# Nanobody designs against a Bacteroidales AraC family transcriptional regulator

Target sequence (possibly a single domain of the protein): MASFRKGTHINPKEITITSLDEKLIQKALECIEKNMDNTEYNVEALSADMGLERSSLYRKMQAIAGQTPTEFMRSIRLKRAARLLESGQYSVQEISWMVGFNTPRYFSSYFKEMFGMTPSAYAARNRKQA

Starting nanobody, numbered sequentially along the chain: QVQLQESGGGLVQPGGSLRLSCAASGSIKSIWLVGWYRQVPGKERELVATIGNGGKTLFADSARGRFTISRGNAKNTVYLQMNNLKPEDTAVYYCWSDKAVGVFEETWGQGTQVTVSS

This is the structural model for those sequences.
């Protein structure tokens, strides 16, 4: 795998959004949500569900979202996790499984990277009683 | 840009019902999640419910079983039906949305007051 380059960033204003681009994102979301808790659901599976070759999905996702398909799927899982944490119904460990992570440690690391705090800390900011 | 406008708040007796509406406008096609948060003065906003593009719902424990969330025609309106209201449900209710693309692409409405009191 080619190493991920630090600091490489697609400027959002360079992204063109069309009605077809919106449909592509909506379809990807449907597929990801349907398979949210499936730890084996990867870019190959997503591209197949969308009827696209992997290279085409990669190019389109980079152009539309500034993210690789892997990054996009991970962000959606982590955003779902944030809502689950806020609901107060589930442990951090349960949530990691519900959003498709094999291990809570990987989940916690990616969550912290995206939200700037651990899942436990995120949940704790909502623990105070009315 | 997404704009959110709430309506339907008001005064209701314990055990009563209210239906909140949230109308979304602007670049709404990229919205992934829409929902409701509420805030009691001096406290942090707390989740009430969300609904996704595919209709999947999530409720906070305090709302489960009493509230429902749904989309209107054309999917630019979201409703929160609140039944069996309790004084503890008194708060400002905010419509909220999040886009699939980008981190922290949240939009908030201005809020609507719900007061549950005899």
């Amino acid at each position: 795998m080619a190493s991920f380059r630090k600091g490489t960033h697609i400027n959002p204003k360079e992204i063109t959004i069309t009605s077809l681009d919106e449909k592509l994102i909506q379809k990807a979301l449907e597929c990801i949500e349907k398979n949210m808790d499936n730890t084996e659901y990867n870019v190959e599976a997503l591209s197949a569900d969308m009827g696209l070759e992997r290279s085409s999905l990669y190019r389109k996702m980079q152009a539309i979202a500034g993210q690789t398909p892997t990054e996009f799927m991970r962000s959606i899982r982590l955003k779902r996790a944030a809502r689950l944490l806020e609901s107060g119904q589930y442990s951090v460990q349960e949530i990691s499984w519900m959003v498709g992570f094999n291990t809570p440690r990987y989940f916690s690391s990616y969550f912290k990277e995206m939200f700037g705090m651990t899942p436990s800390a995120y949940a704790a900011r909502n623990r105070k009683q009315a | 840009q997404v704009q959110l406008q709430e309506s339907g708040g008001g005064l209701v007796q314990p055990g009563g019902s209210l239906r909140l509406s949230c109308a979304a406008s602007g670049s709404i096609k990229s919205i992934w999640l829409v929902g409701w948060y509420r805030q009691v003065p001096g406290k942090e906003r707390e989740l009430v419910a969300t609904i996704g593009n595919g209709g999947k719902t999530l409720f906070a424990d305090s709302a489960r079983g009493r509230f429902t969330i749904s989309r209107g025609n054309a999917k630019n309106t979201v409703y929160l039906q609140m039944n069996n209201l309790k004084p503890e449900d008194t708060a400002v209710y905010y419509c909220w949305s999040d886009k699939a693309v980008g981190v922290f692409e949240e939009t908030w409405g201005q809020g609507t007051q719900v007061t549950v009191s005899s």

All structures and effects described here come from computational prediction, and real binding may differ.

## 1. N53->V + G54->L

Both substitutions are in the nanobody's CDR2. N53 hydrogen bonds to the target's Q26, and G54 only grazes the target's E33.

The design is predicted to bind better and becomes the template. V53 rests against the target's L29 and E30 and makes a backbone hydrogen bond to E33, while L54 lies across E30, E33 and K34. The bond to Q26 goes, as does one from the nanobody's W32 to E33. The new aliphatic groups probably compensate by covering L29 and the carbon stems of the charged residues on this helix, though this design cannot divide the credit between them.

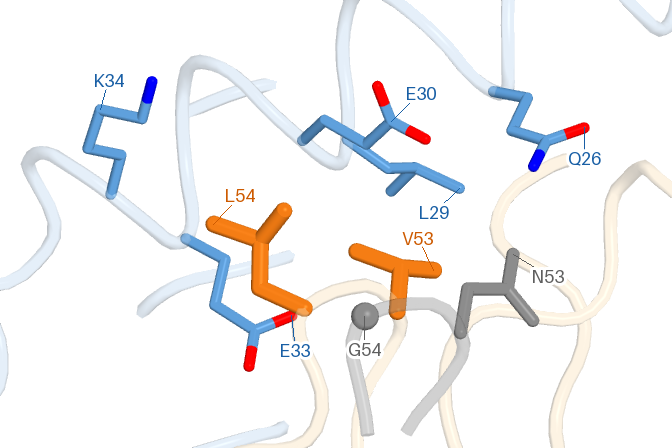
N53->V + G54->L beside target residues Q26, L29, E30, E33 and K34, with old side chains in gray, new ones in orange and the target in blue. The close-ups each come from a single predicted structure, whose polar contacts are dashed; some don't hold up in repeat predictions, and the text doesn't count them.

## 2. L54->R

The template's L54, in CDR2, covers the target's E30, E33 and K34.

Predicted affinity falls sharply, and the template keeps leucine. No reliable binding arrangement emerges, so there are no new contacts to interpret. Although arginine could in principle pair with the glutamates, it also brings positive charge near K34 and may cover the helix less well than a compact nonpolar group.

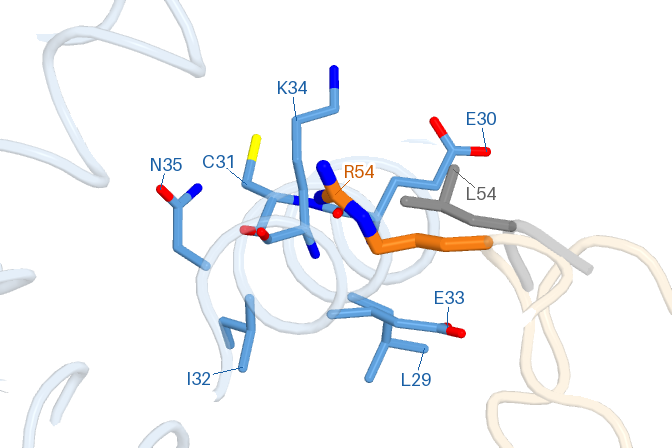
L54->R laid onto the template's pose, near target residues E30, E33 and K34.

## 3. V101->I

In the template, V101 of CDR3 touches the target's I25 and I64.

The substitution is predicted to be harmless but brings no gain, so valine stays. I101 still meets the target's I25 and touches A65 instead of I64. This nonpolar patch seems to accept either branched side chain.

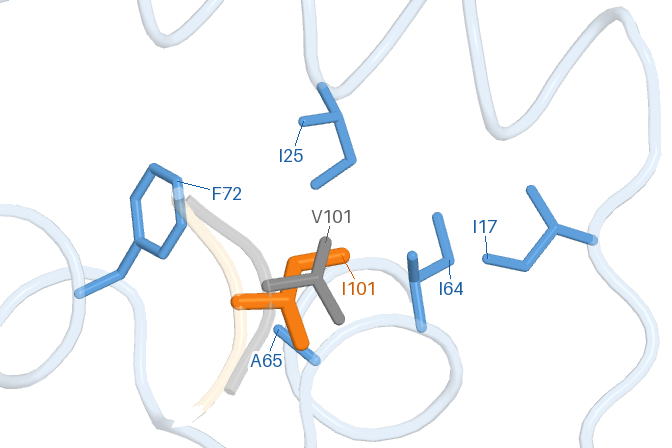
V101->I with target residues I25, I64 and A65.

## 4. S27->E

S27 sits in CDR1 and has no consistent contact with the target.

Predicted affinity is about the same, and the template is unchanged. E27 finds no lasting partner either, so the added charge probably stays in solvent.

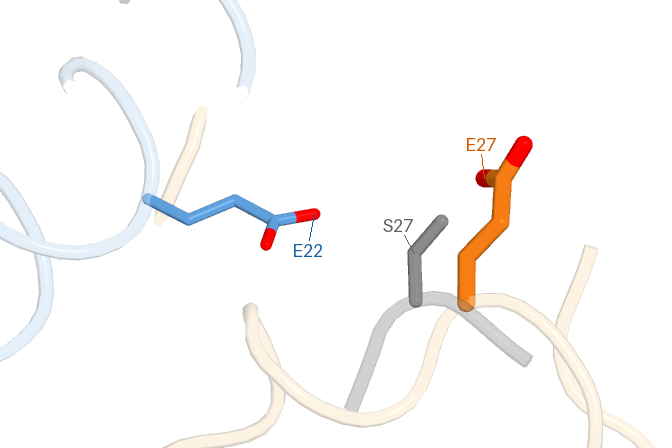
S27->E with target residue E22.

## 5. K29->S

The nanobody's K29, in CDR1, leans against the target's E22.

The design is predicted to bind about as well as the template, which retains lysine. S29 still touches E22, while the nanobody's F104 loses contact with the target's M114. Despite the opposite charge on E22, the lysine's charge and length appear to add little.

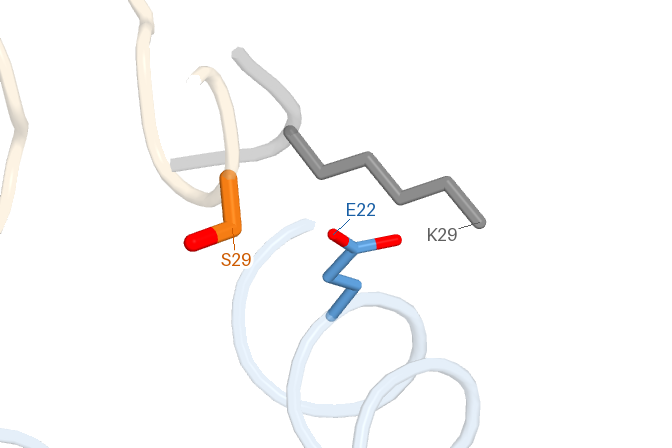
K29->S with target residue E22, the template laid onto the new pose.

## 6. S30->R

S30 of CDR1 makes only faint contact with the target's I25 and L29.

Predicted affinity is lower, and the substitution is dropped. R30 brushes the target's I17, E22, I25, L29 and I64 without settling against any of them, and the nanobody's F104 loses the target's M114 and F115. A long, charged side chain is probably a poor match for these mostly nonpolar surroundings and may disturb the seating of CDR3.

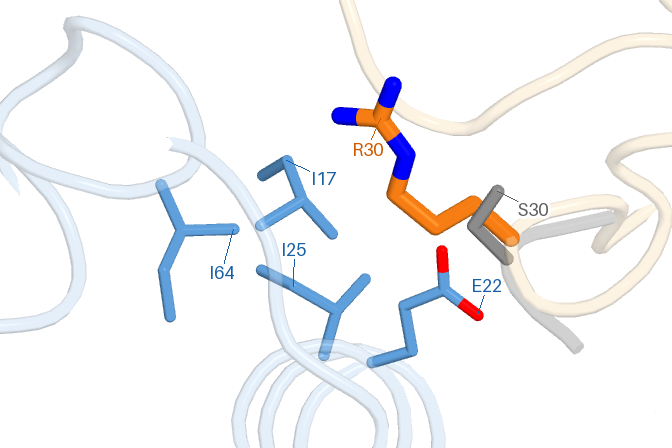
S30->R among target residues I17, E22, I25 and I64.

## 7. L58->V

L58, in CDR2, lies against the target's R83, L84 and S87.

Predicted affinity rises, and this design is the new template. V58 keeps R83 and L84 but gives up S87. Elsewhere in CDR2, T50 now meets the target's R83, and K56 gains both contact with the target's E33 and a backbone hydrogen bond to it. The shorter side chain may let the whole loop settle closer to the target.

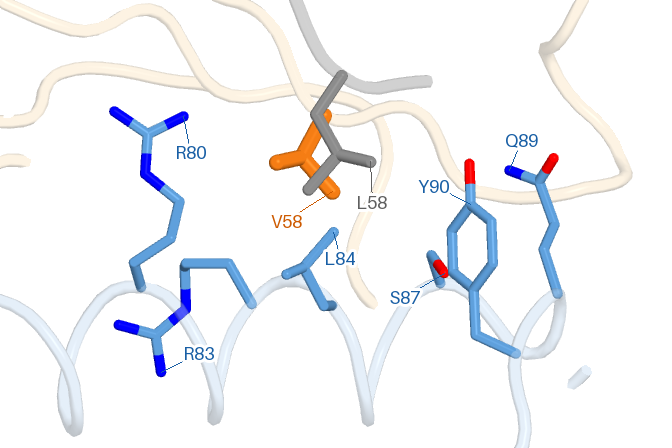
L58->V with target residues R83, L84 and S87.

## 8. T50->R + T57->R

Both threonines belong to CDR2. T50 touches the target's R83, and T57 is at the margin of contact with R80.

The pair is predicted to be very harmful, and neither substitution is kept. The complex has no dependable predicted pose. Crowding and repulsion are plausible causes, since large cations are placed beside the target's own arginines, but either substitution or both could be responsible.

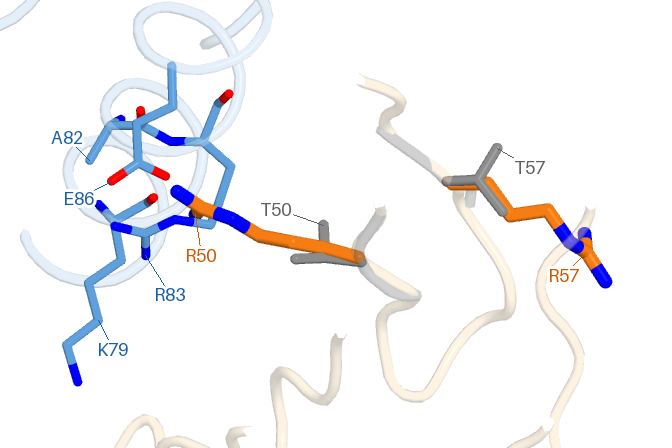
T50->R + T57->R laid onto the template's pose, near target residues K79, R83 and E86.

## 9. I28->T

I28 is a CDR1 residue that does not consistently reach the target.

Predicted affinity hardly moves, and isoleucine remains. T28 also stays clear of the target, which probably explains why a smaller, more polar side chain makes no difference.

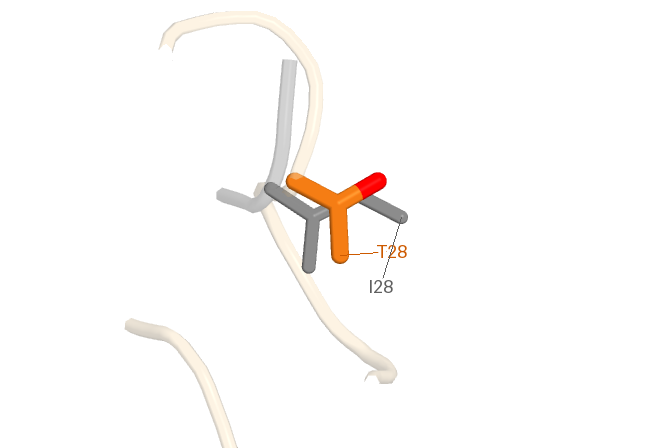
I28->T, with no target residue close enough to be drawn.

## 10. L33->I

The nanobody's L33, in CDR1, rests on the target's R83.

The design is predicted to bind worse, so leucine stays. I33 touches the same arginine, and the contacts do not explain the loss. Isoleucine branches closer to the backbone, which may suit the local shape less well.

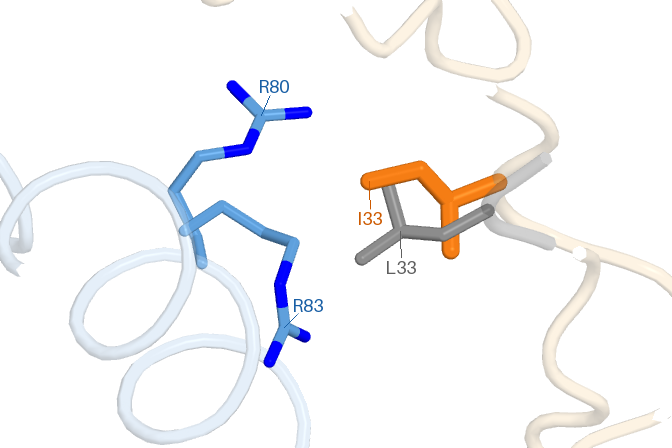
L33->I with target residues R80 and R83.

## 11. W32->K

W32 of CDR1 sits among the target's L29, I76, K79 and R80.

Predicted affinity is much lower, and the substitution is discarded. The nanobody adopts a different pose, in which K32 has no stable target contact. The site is formed by nonpolar side chains and the stems of basic ones, so lysine probably both removes hydrophobic burial and repels the target's K79 and R80.

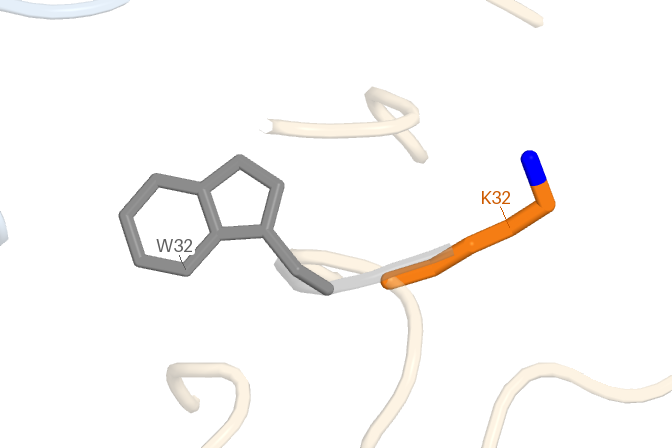
W32->K with the template laid onto the new pose and no target residue close enough to be drawn.

## 12. L54->R + K99->E

L54 in CDR2 covers the target's E30, E33 and K34, and in the current template also makes a backbone hydrogen bond to E33. K99 in CDR3 has a backbone hydrogen bond to the target's K79.

This design is predicted to bind far worse and leaves the template as it is. No trustworthy pose is found. L54->R alone has the same effect in design 2 and may account for the loss, so little can be concluded about K99->E.

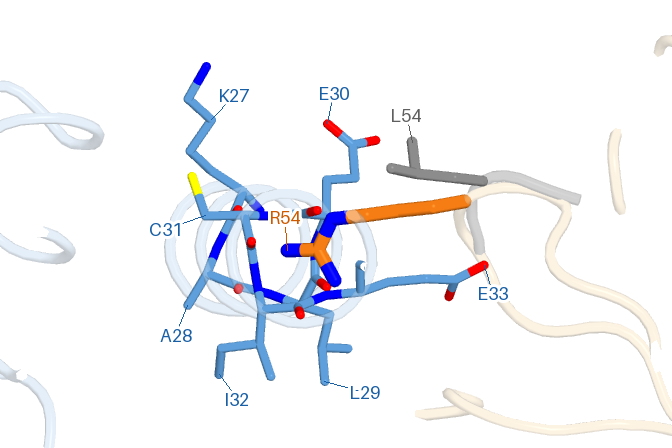
L54->R laid onto the template's pose, near target residues L29, E30 and E33.

## 13. V58->M

The template's V58, in CDR2, contacts the target's R83 and L84.

The substitution is predicted to be harmful, and valine is retained. M58 reaches the same residues, but the rest of CDR2 loosens: T50 leaves the target's R83, V53 leaves E33, and L54 loses its backbone hydrogen bond to E33. Both leucine and methionine fare worse than valine here, which suggests that a longer side chain props the loop away from the target.

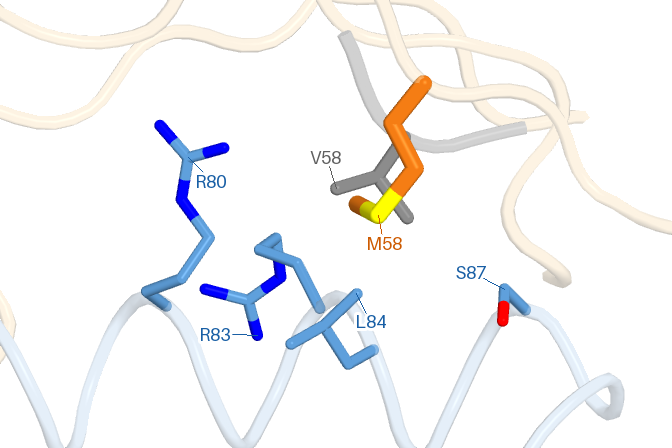
V58->M with target residues R80, R83, L84 and S87.

## 14. W32->I

The indole of W32, in CDR1, spans the target's L29, I76, K79 and R80.

Predicted affinity is essentially unchanged, and the template keeps tryptophan. I32 holds on to the target's I76 and K79 but no longer reaches L29 or R80. Set against the lysine result, this suggests that nonpolar character matters more than tryptophan's full bulk.

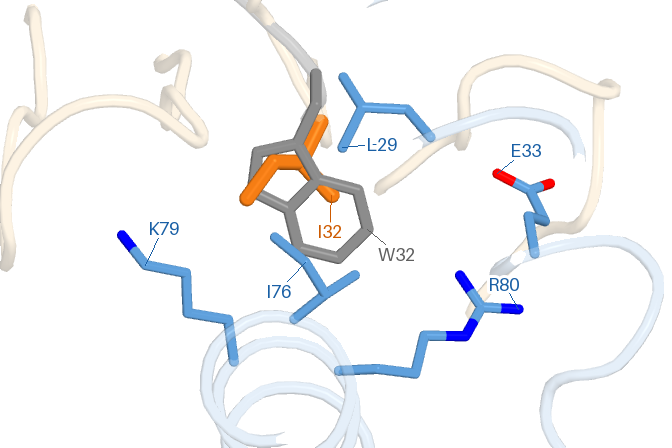
W32->I with target residues L29, I76, K79 and R80.

## 15. W32->F

This design also replaces W32 of CDR1, which contacts the target's L29, I76, K79 and R80.

Predicted affinity is higher, and F32 enters the template. It touches the same target residues as tryptophan, so the contacts alone do not account for the gain. A phenyl ring may be the best compromise, reaching across the site more fully than isoleucine and fitting more easily than an indole.

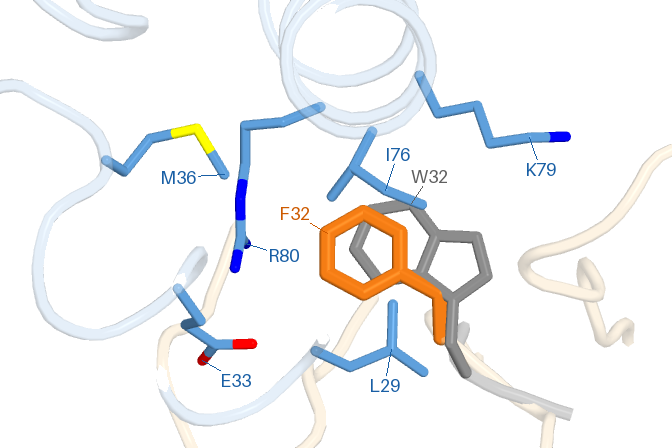
W32->F with target residues L29, I76, K79 and R80.

## 16. I31->K

The nanobody's I31, in CDR1, just skims the target's L29.

Predicted affinity drops steeply, so isoleucine is kept. The pose changes, and K31 makes no persistent target contact. The loss of so light a contact hardly explains this. I31 may help shape the loop that presents F32, or a charge may be poorly tolerated near the target's L29.

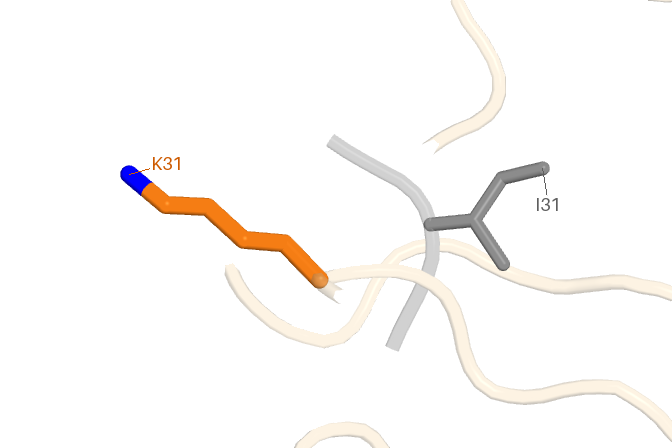
I31->K with the template laid onto the new pose and no target residue close enough to be drawn.

## 17. L54->G

This substitution restores the starting residue in CDR2. L54 lies over the target's E30, E33 and K34, with a backbone hydrogen bond to E33.

The design is predicted to bind much worse, and L54 stays. The prediction no longer settles on a reliable pose. Glycine removes the side chain and makes the loop more flexible, and either could matter. Together with the arginine results, this suggests that the template depends on a nonpolar side chain here. The contribution of V53 alone remains untested.

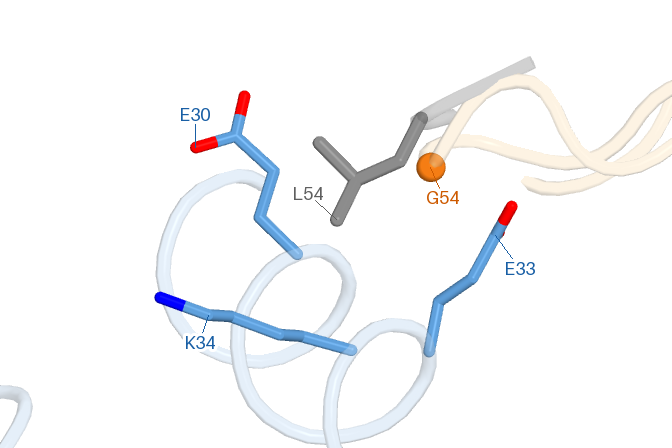
L54->G laid onto the template's pose, near target residues E30, E33 and K34.

## What the target wants from a binder

The best design is design 15, which carries W32->F + N53->V + G54->L + L58->V and is predicted to bind far better than the starting nanobody.

Final sequence: QVQLQESGGGLVQPGGSLRLSCAASGSIKSIFLVGWYRQVPGKERELVATIGVLGKTVFADSARGRFTISRGNAKNTVYLQMNNLKPEDTAVYYCWSDKAVGVFEETWGQGTQVTVSS

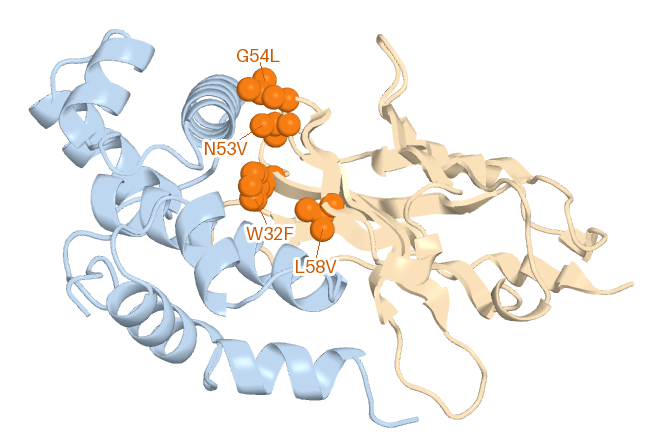
The whole final complex, with the target in pale blue, the nanobody in pale orange and the side chains that differ from the start as orange spheres.

The predictions favor well-fitted nonpolar side chains on the target's helices, even where the target's residues are charged. Nanobody position 32 needs a hydrophobic group between the target's L29, I76, K79 and R80, with phenylalanine the best of those tried. Position 54 favors leucine over the target's E30, E33 and K34, alongside V53 and backbone hydrogen bonds to E33. Near the target's R83, shape counts: valine is preferred to longer residues at position 58, and leucine to isoleucine at position 33. Isoleucine is also worth keeping at position 31.

The modelled interface also includes contacts that no substitution tests in isolation. In the nanobody's framework, Y37 hydrogen bonds to the target's R83 and E86, D61 to the backbone of S87, and R64 to Q89, while L47 rests on E86 and S87. In CDR3, W96 lies against the target's R83, D98 forms a salt bridge with K79, and A100 meets L29 and F72.

The predictions argue against new positive charge at nanobody positions 30, 31, 32 and 54, against arginines at 50 and 57 together, and against removing the side chain at 54. Positions 27, 28 and 29 tolerate the substitutions tried, and 101 takes valine or isoleucine, but none of these changes raises predicted affinity.